# Designing an antibody Fv against a GNAT family N-acetyltransferase

The target, a GNAT family N-acetyltransferase from the Terrabacteria group: MLENIIPDRCFMLLTDDSGTVLACGLGVLEGEYLGLFNIVTQEKFRNQGYGAKLIKNLLHWGKENGAKNSYL

The starting heavy and light chains, each numbered sequentially: VH: QVQLEQSGAEVKKPGSSVKVSCKASGPTSTSNYVSWVRQAPGQGLEWMGRINLRSGITNYAQKFQGRVTFTADKSTATSYMELRSLKSEDTAVYYCARAPNYYYSVALTVWGLGTTVTVSS VL: DIVMTQSPLSLPVIPGEPASISCRSSQSKKKLKFHFGFDWYLQKPGQSPQLLIYLISNRASGVPDRFSGSGSGTDFTLTISRVEAEDVGVYYCLQAEQFPILTFGGGTKLEIK

This is the structural model for those sequences.
Amino acid sequence: MLENIIPDRCFMLLTDDSGTVLACGLGVLEGEYLGLFNIVTQEKFRNQGYGAKLIKNLLHWGKENGAKNSYL
Amino acid sequence: QVQLEQSGAEVKKPGSSVKVSCKASGPTSTSNYVSWVRQAPGQGLEWMGRINLRSGITNYAQKFQGRVTFTADKSTATSYMELRSLKSEDTAVYYCARAPNYYYSVALTVWGLGTTVTVSS
Amino acid sequence: DIVMTQSPLSLPVIPGEPASISCRSSQSKKKLKFHFGFDWYLQKPGQSPQLLIYLISNRASGVPDRFSGSGSGTDFTLTISRVEAEDVGVYYCLQAEQFPILTFGGGTKLEIK
Repeated sequence: MLENIIPDRCFMLLTDDSGTVLACGLGVLEGEYLGLFNIVTQEKFRNQGYGAKLIKNLLHWGKENGAKNSYL
Repeated sequence: QVQLEQSGAEVKKPGSSVKVSCKASGPTSTSNYVSWVRQAPGQGLEWMGRINLRSGITNYAQKFQGRVTFTADKSTATSYMELRSLKSEDTAVYYCARAPNYYYSVALTVWGLGTTVTVSS
Repeated sequence: DIVMTQSPLSLPVIPGEPASISCRSSQSKKKLKFHFGFDWYLQKPGQSPQLLIYLISNRASGVPDRFSGSGSGTDFTLTISRVEAEDVGVYYCLQAEQFPILTFGGGTKLEIK
């Protein structure tokens, strides 16, 4: 990637109100395309919708920053 | 090592405007975000907002909404902060700061040396 | 919206002894929270701020291992295991809890007794 053409990145954590990390993930925005990477829900907390909530917030971040398309 | 070069000190009268520049130089890739932070004499750091140099999208802290405008010129790697309707309480050092693109955070690893703006009658 | 409260406001220490600085968020009652970072910065006298800790507990390049960060929820702590004279300055926390808005704490002045 050329040095002066740099994708935006967002590393996001989802926690409960006690600070326990439930999920994390990375959004990478290149042009109008948002890529989602390393979406991880802790094994203990899987299947409770936390991954989906994190993805929704990364998509929102992407839209606020000019994304028009997304992929995983 | 990347450097952020800021424009020189300014003395302004109340009611006027100031425009501070921040130019990136040196070998690095930084994120597209430039944050602006000010510090009044004897006071703490105050985040004013940021601009994404790629998209031009700006986010301003509520306190400054309506009084501040961030702009950028990609061809010169320079960003600008303009603060209007200056008051004496706007006397401060104004910093620009950036995160490196390869870190997985919004951490501000690179700071300018600051631009002193003095507002006095 | 978010207020970051640091304590203590002033922290006089004897060189060689530990120091601890805390930062607390005035958080909303949301049960689930999204975080984009939590950092600690040091501003030495006459200098620009410099990053010490990012993402709660990660030391920035060149930061001595006597500095450590921890925390969860709304409470975050910076610990210096043995304070040295060069550690004097004002420490600030920074949080990105309301992305894209960042919020600094009010600062903690560390000084030598």

All structures and outcomes here are computed predictions, and none has been confirmed by experiment.

## Mutant 1

What does heavy Y33→G + heavy N101→H + heavy V106→S + light L32→I do to the starting design?

Prediction: The combination is computed to be unfavorable. Originally, heavy Y33 hydrogen-bonds to target N65, heavy N101 touches target I6, and light L32 rests against target Y50 and K53. The mutant cannot be placed reliably, so no single substitution can be blamed.

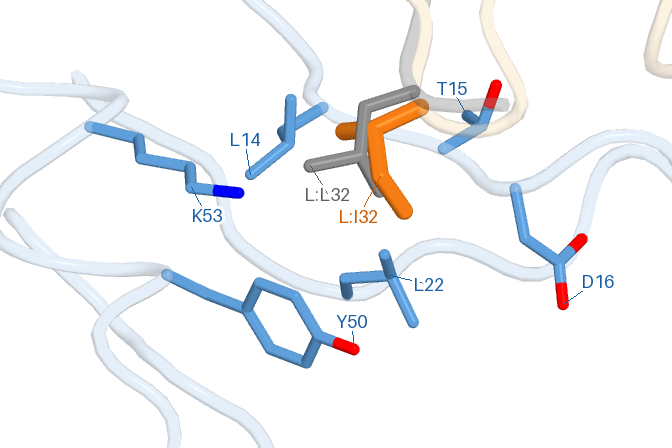
Light L32→I near target Y50 and K53, with the old side chain gray, the new one orange and target residues blue. Here and below, any dashes link polar atoms that lie close in one sampled model; the discussion ignores those that don't recur across predictions.

## Mutant 2

How does light L32→I + light F34→D, both in CDR-L1, fare?

Prediction: The pair is predicted to be harmful. Light F34 lies against target M12, L14, K53, L54 and N57. Burying a charge in this largely nonpolar patch is plausibly costly, though the mutant's position is too uncertain to tell.

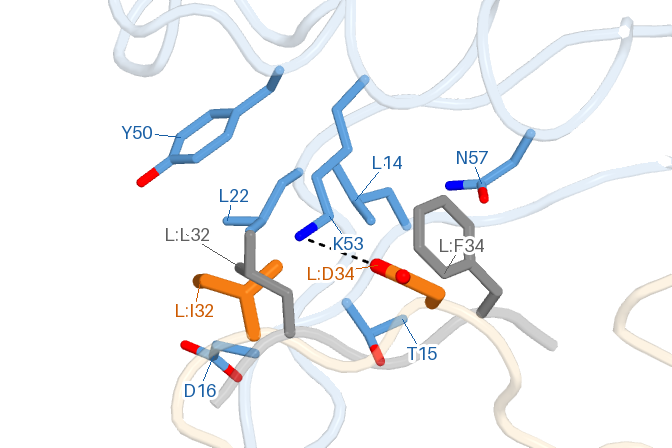
Light L32→I + light F34→D near target L14, Y50, K53 and N57.

## Mutant 3

What about light F34→Y + light F36→M in the same loop?

Prediction: This is computed to be favorable and becomes the best design so far. Tyrosine keeps the ring's contacts except target L54 and adds a hydrogen bond to target N57. Methionine covers target C10 and M12, as phenylalanine did. Either could contribute.

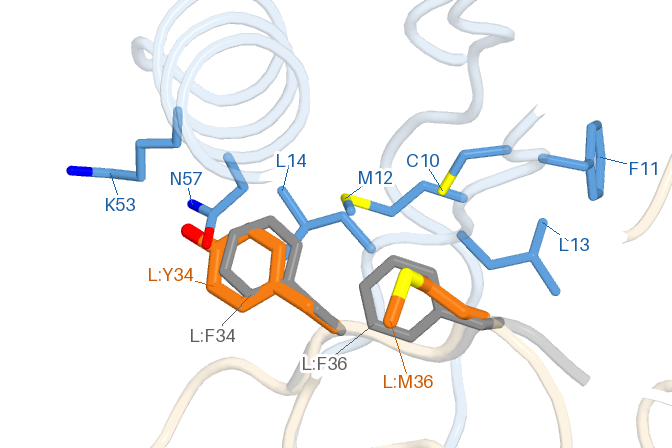
Light F34→Y + light F36→M beside target C10, M12, L14 and N57.

## Mutant 4

What follows from heavy S105→G + light A96→S, in the third CDR of each chain?

Prediction: The pair is predicted to be helpful and is carried forward. Glycine gives up serine's hydrogen bond to the target R9 backbone and only grazes target F11, while neighboring heavy Y104 reaches target L26. Added flexibility may let the loop settle. Light 96 has no lasting contact either way.

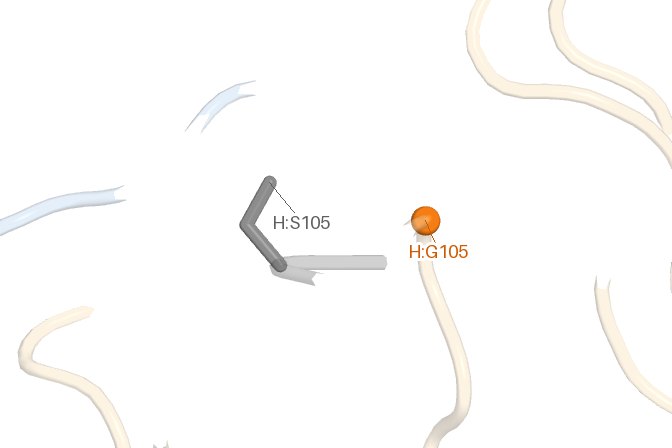
Heavy S105→G, with the old binder overlaid on the new pose.

## Mutant 5

How does the interface respond to heavy R54→I + light G37→S?

Prediction: The result is computed to be strongly unfavorable. Heavy R54, in CDR-H2, forms a salt bridge with target D8 and a hydrogen bond to the target N65 backbone; isoleucine's side chain can make neither. Light G37 only brushes target L13. No dependable pose emerges to separate the effects.

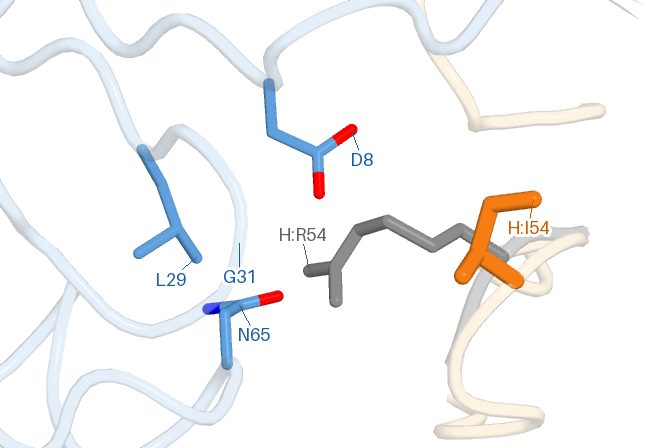
Heavy R54→I near target D8 and N65, overlaid on the earlier design's pose.

## Mutant 6

And heavy R54→L + light K31→Y?

Prediction: These are predicted to be harmful. Leucine loses arginine's polar bonds and finds no stable replacement. Light Y31 keeps the backbone hydrogen bond to target D17 and leans on target D16 and D17, apparently too little to compensate.

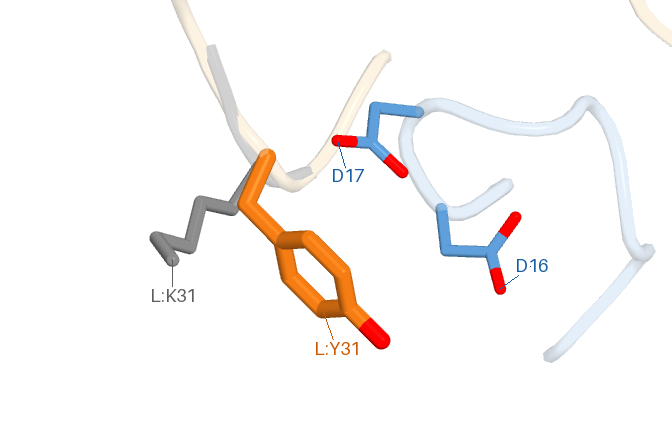
Light K31→Y beside target D16 and D17.

## Mutant 7

What happens with light K33→Y + light Y34→Q?

Prediction: The pair is predicted to be very harmful. Light K33 pairs backbone to backbone with target T15 and touches target D17. Glutamine at light 34 can hydrogen-bond but lacks the ring covering target M12 and L14. That may matter, although the mutant's placement is unresolved.

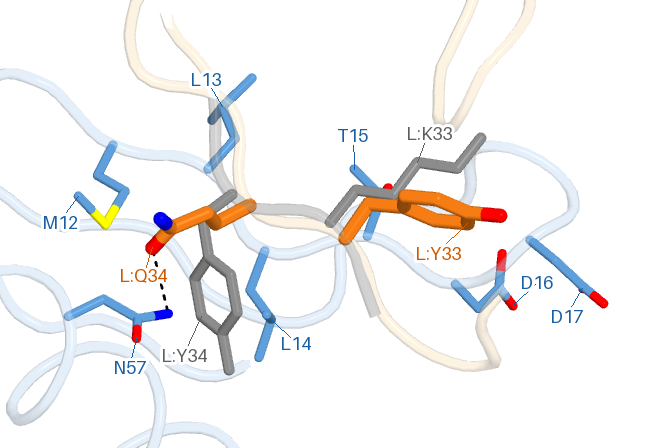
Light K33→Y + light Y34→Q near target M12, L14, T15 and D17.

## Mutant 8

Where does light K33→L + light Y34→W + light F99→V lead?

Prediction: It is computed to be highly unfavorable. Light F99, in CDR-L3, contacts target C10, M12 and W61, and valine offers much less surface. Tryptophan may be too large for the site of light Y34. Without a trustworthy pose, both explanations remain guesses.

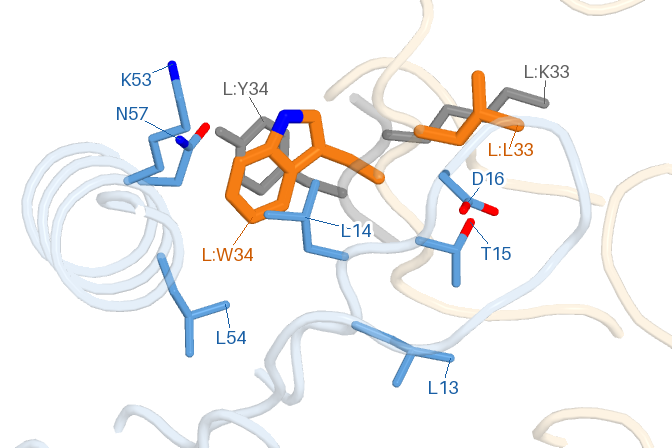
Light K33→L + light Y34→W near target L14, T15 and N57.

## Mutant 9

What is the effect of heavy N32→S + heavy Y104→D?

Prediction: The effect is predicted to be harmful. Serine, in CDR-H1, still bonds to target D8 but loses the target I6 backbone. Aspartate abandons tyrosine's contacts with target R9, F11 and L26 and sits near target D8, where like charges probably repel.

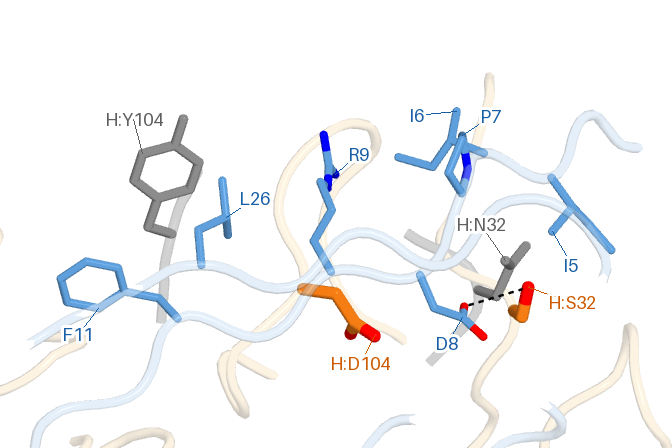
Heavy N32→S + heavy Y104→D near target I6, D8, R9 and F11.

## Mutant 10

How about heavy N32→W + heavy Y33→K + light K33→D + light Y34→P?

Prediction: This set is computed to be severely unfavorable. It replaces residues that hydrogen-bond to target I6, D8, N65, T15 and N57, and no convincing pose results. Proline may also distort CDR-L1 where it runs along the target's strand.

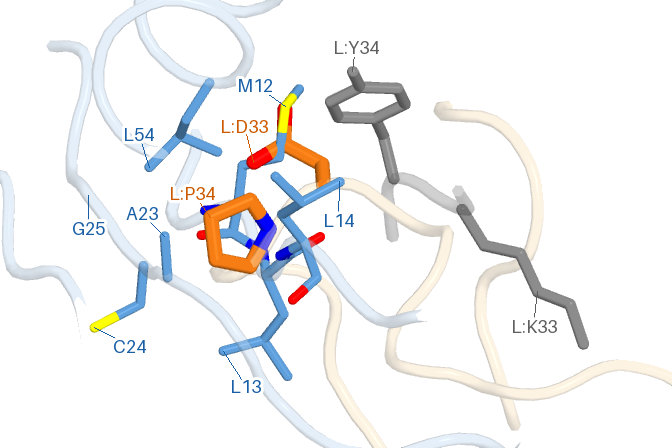
Light K33→D + light Y34→P near target M12, L13 and L14, overlaid on the earlier design's pose.

## Mutant 11

What comes of heavy Y33→D + light Y34→F + light H35→Y?

Prediction: The trio is predicted to be harmful. Side-chain hydrogen bonds disappear from heavy 33 to target N65, light 34 to target N57 and light 35 to target T15. Light 35 keeps its backbone pairing with target L13, and heavy R50 gains bonds to target E64 and N65, but this seems insufficient.

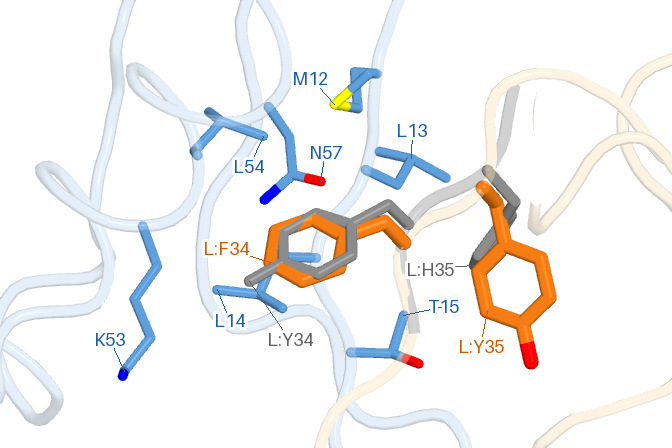
Light Y34→F + light H35→Y beside target L13, T15 and N57.

## Mutant 12

What does heavy Y33→S + heavy P100→S + heavy Y102→G bring?

Prediction: Computed to be favorable, this becomes the best design so far. The new residues only skim target I6, D8 and R9. Heavy Y33's bond to target N65 and heavy R54's salt bridge are lost, but heavy T30 now pairs with the backbone of target N4 and I6. Smaller side chains may let CDR-H1 move into place.

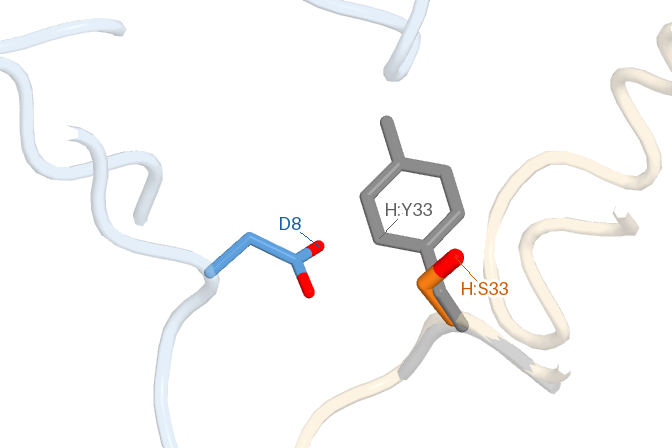
Heavy Y33→S near target D8, with the old binder overlaid on the new pose.

## Mutant 13

How does heavy S29→N + heavy N32→Y + heavy R54→T compare?

Prediction: It is predicted to be very harmful. Heavy 29 leaves target N4 and I6, heavy 54 leaves target G31, and heavy Y32 touches target D8 without asparagine's hydrogen bonds. Heavy T30's backbone pairing also vanishes, suggesting that CDR-H1 has been displaced.

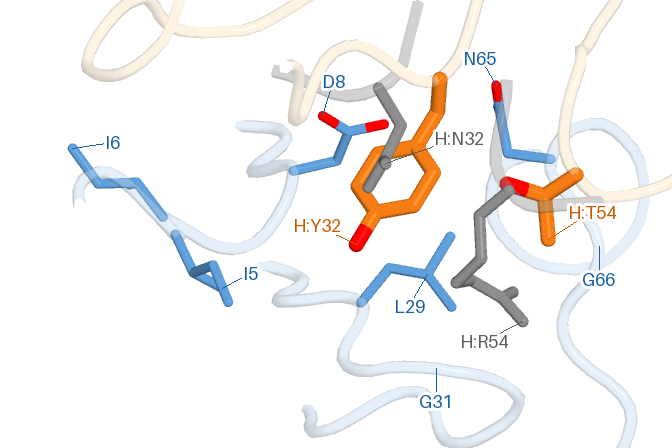
Heavy N32→Y + heavy R54→T near target I6, D8 and G31.

## Mutant 14

What about heavy I57→Y + light Y34→H + light H35→W?

Prediction: These are computed to be strongly unfavorable. Heavy I57 touches target E64, while light Y34 and H35 bond to target N57 and T15. Rings of different size may fit these sites poorly, but the pose is too doubtful to show it.

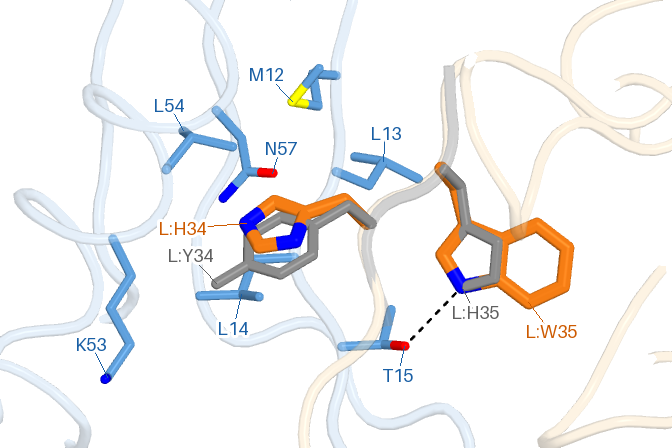
Light Y34→H + light H35→W near target L14, T15 and N57.

## Mutant 15

What results from heavy S29→I + heavy A99→I + heavy T109→S + light Q98→D?

Prediction: The set is predicted to be helpful and is carried forward. Heavy I29 meets target N4 and I6 as serine did, with a larger nonpolar surface that may suit I6. The other positions make no persistent contact. Heavy S31 gains a hydrogen bond to target D8, and heavy N52 one to the target N65 backbone.

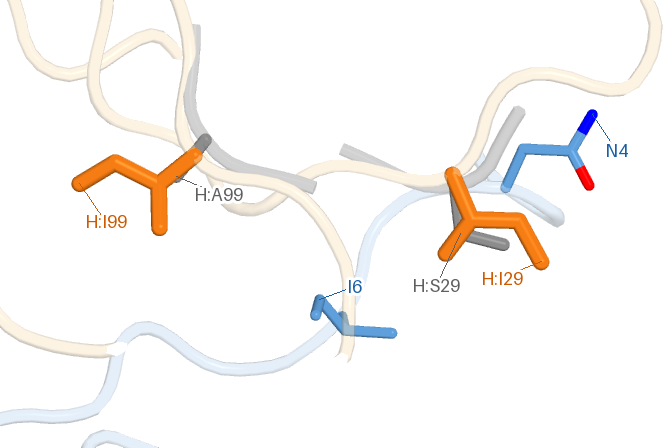
Heavy S29→I + heavy A99→I, with target N4 and I6.

## Mutant 16

How does heavy R50→H + heavy I57→M + light H35→N + light P100→A turn out?

Prediction: It is computed to be highly unfavorable. Heavy 50 loses its bonds to target E64 and N65, perhaps because histidine is too short. Light N35 keeps the backbone pairing with target L13 but loses target T15, and light 100 leaves target E64. Methionine's contact with target E64 and N65 apparently cannot compensate.

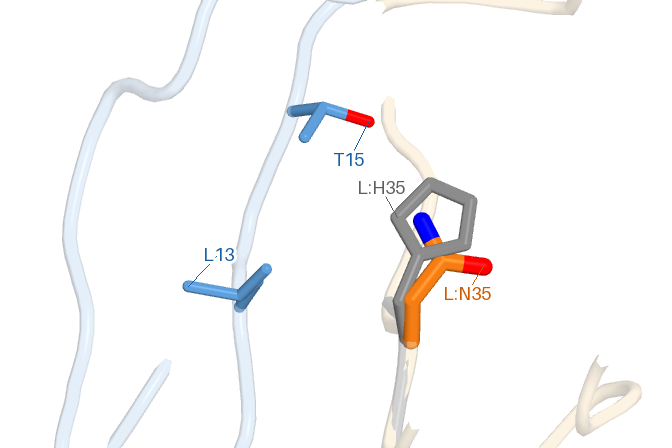
Light H35→N beside target L13 and T15.

## Mutant 17

What does heavy G105→W + light M36→W do?

Prediction: The pair is predicted to be harmful. Heavy W105 keeps glycine's backbone bond to target R9 and reaches target W61. Light W36 retains methionine's contacts with target C10, M12 and W61, while light P100 loses target E64. Crowding is possible, but the contacts offer no clear explanation.

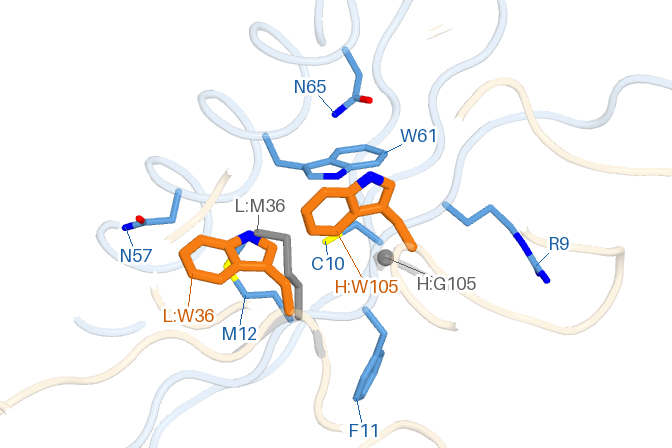
Heavy G105→W + light M36→W near target R9, C10, M12 and W61.

## What the predictions favor

The overall best is mutant 15, which includes the substitutions of mutants 3, 4 and 12. It is computed to be far more favorable than the start, with moderate confidence in its interface.

Its sequence: VH: QVQLEQSGAEVKKPGSSVKVSCKASGPTITSNSVSWVRQAPGQGLEWMGRINLRSGITNYAQKFQGRVTFTADKSTATSYMELRSLKSEDTAVYYCARISNGYYGVALSVWGLGTTVTVSS VL: DIVMTQSPLSLPVIPGEPASISCRSSQSKKKLKYHMGFDWYLQKPGQSPQLLIYLISNRASGVPDRFSGSGSGTDFTLTISRVEAEDVGVYYCLQSEDFPILTFGGGTKLEIK

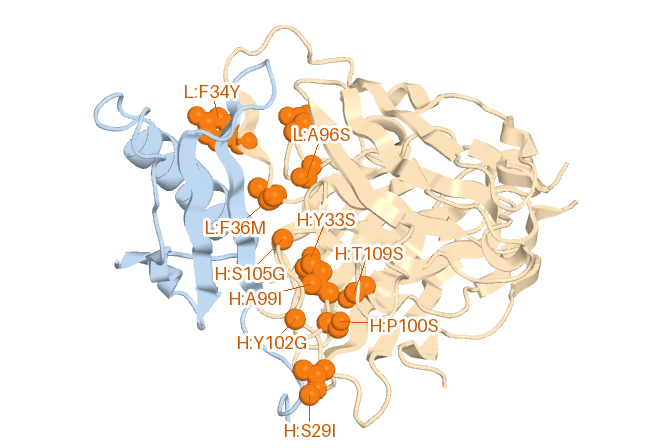
The final complex, with the target pale blue, the binder pale orange and side chains differing from the start as orange spheres.

The predictions favor backbone pairing in both chains: light 31, 33 and 35 with target D17, T15 and L13, heavy T30 with target N4 and I6, and heavy G105 with target R9.

They favor nonpolar cover from light Y34 over target M12 and L14, light M36 and F99 around target W61, heavy Y104 over target F11 and L26, and heavy I29 against target I6. Hydrogen-bonding side chains suit the polar sites: light H35 for target T15, heavy S31 and N32 for target D8, and heavy R50 and N52 for target N65. Small residues at heavy 33, 102 and 105 accompany gains.

The predictions discourage acidic residues at light 34 or heavy 104, paired tryptophans at light 36 and heavy 105, and replacing heavy R54, light H35 or light Y34. Because every mutant combines substitutions, these preferences remain inferences.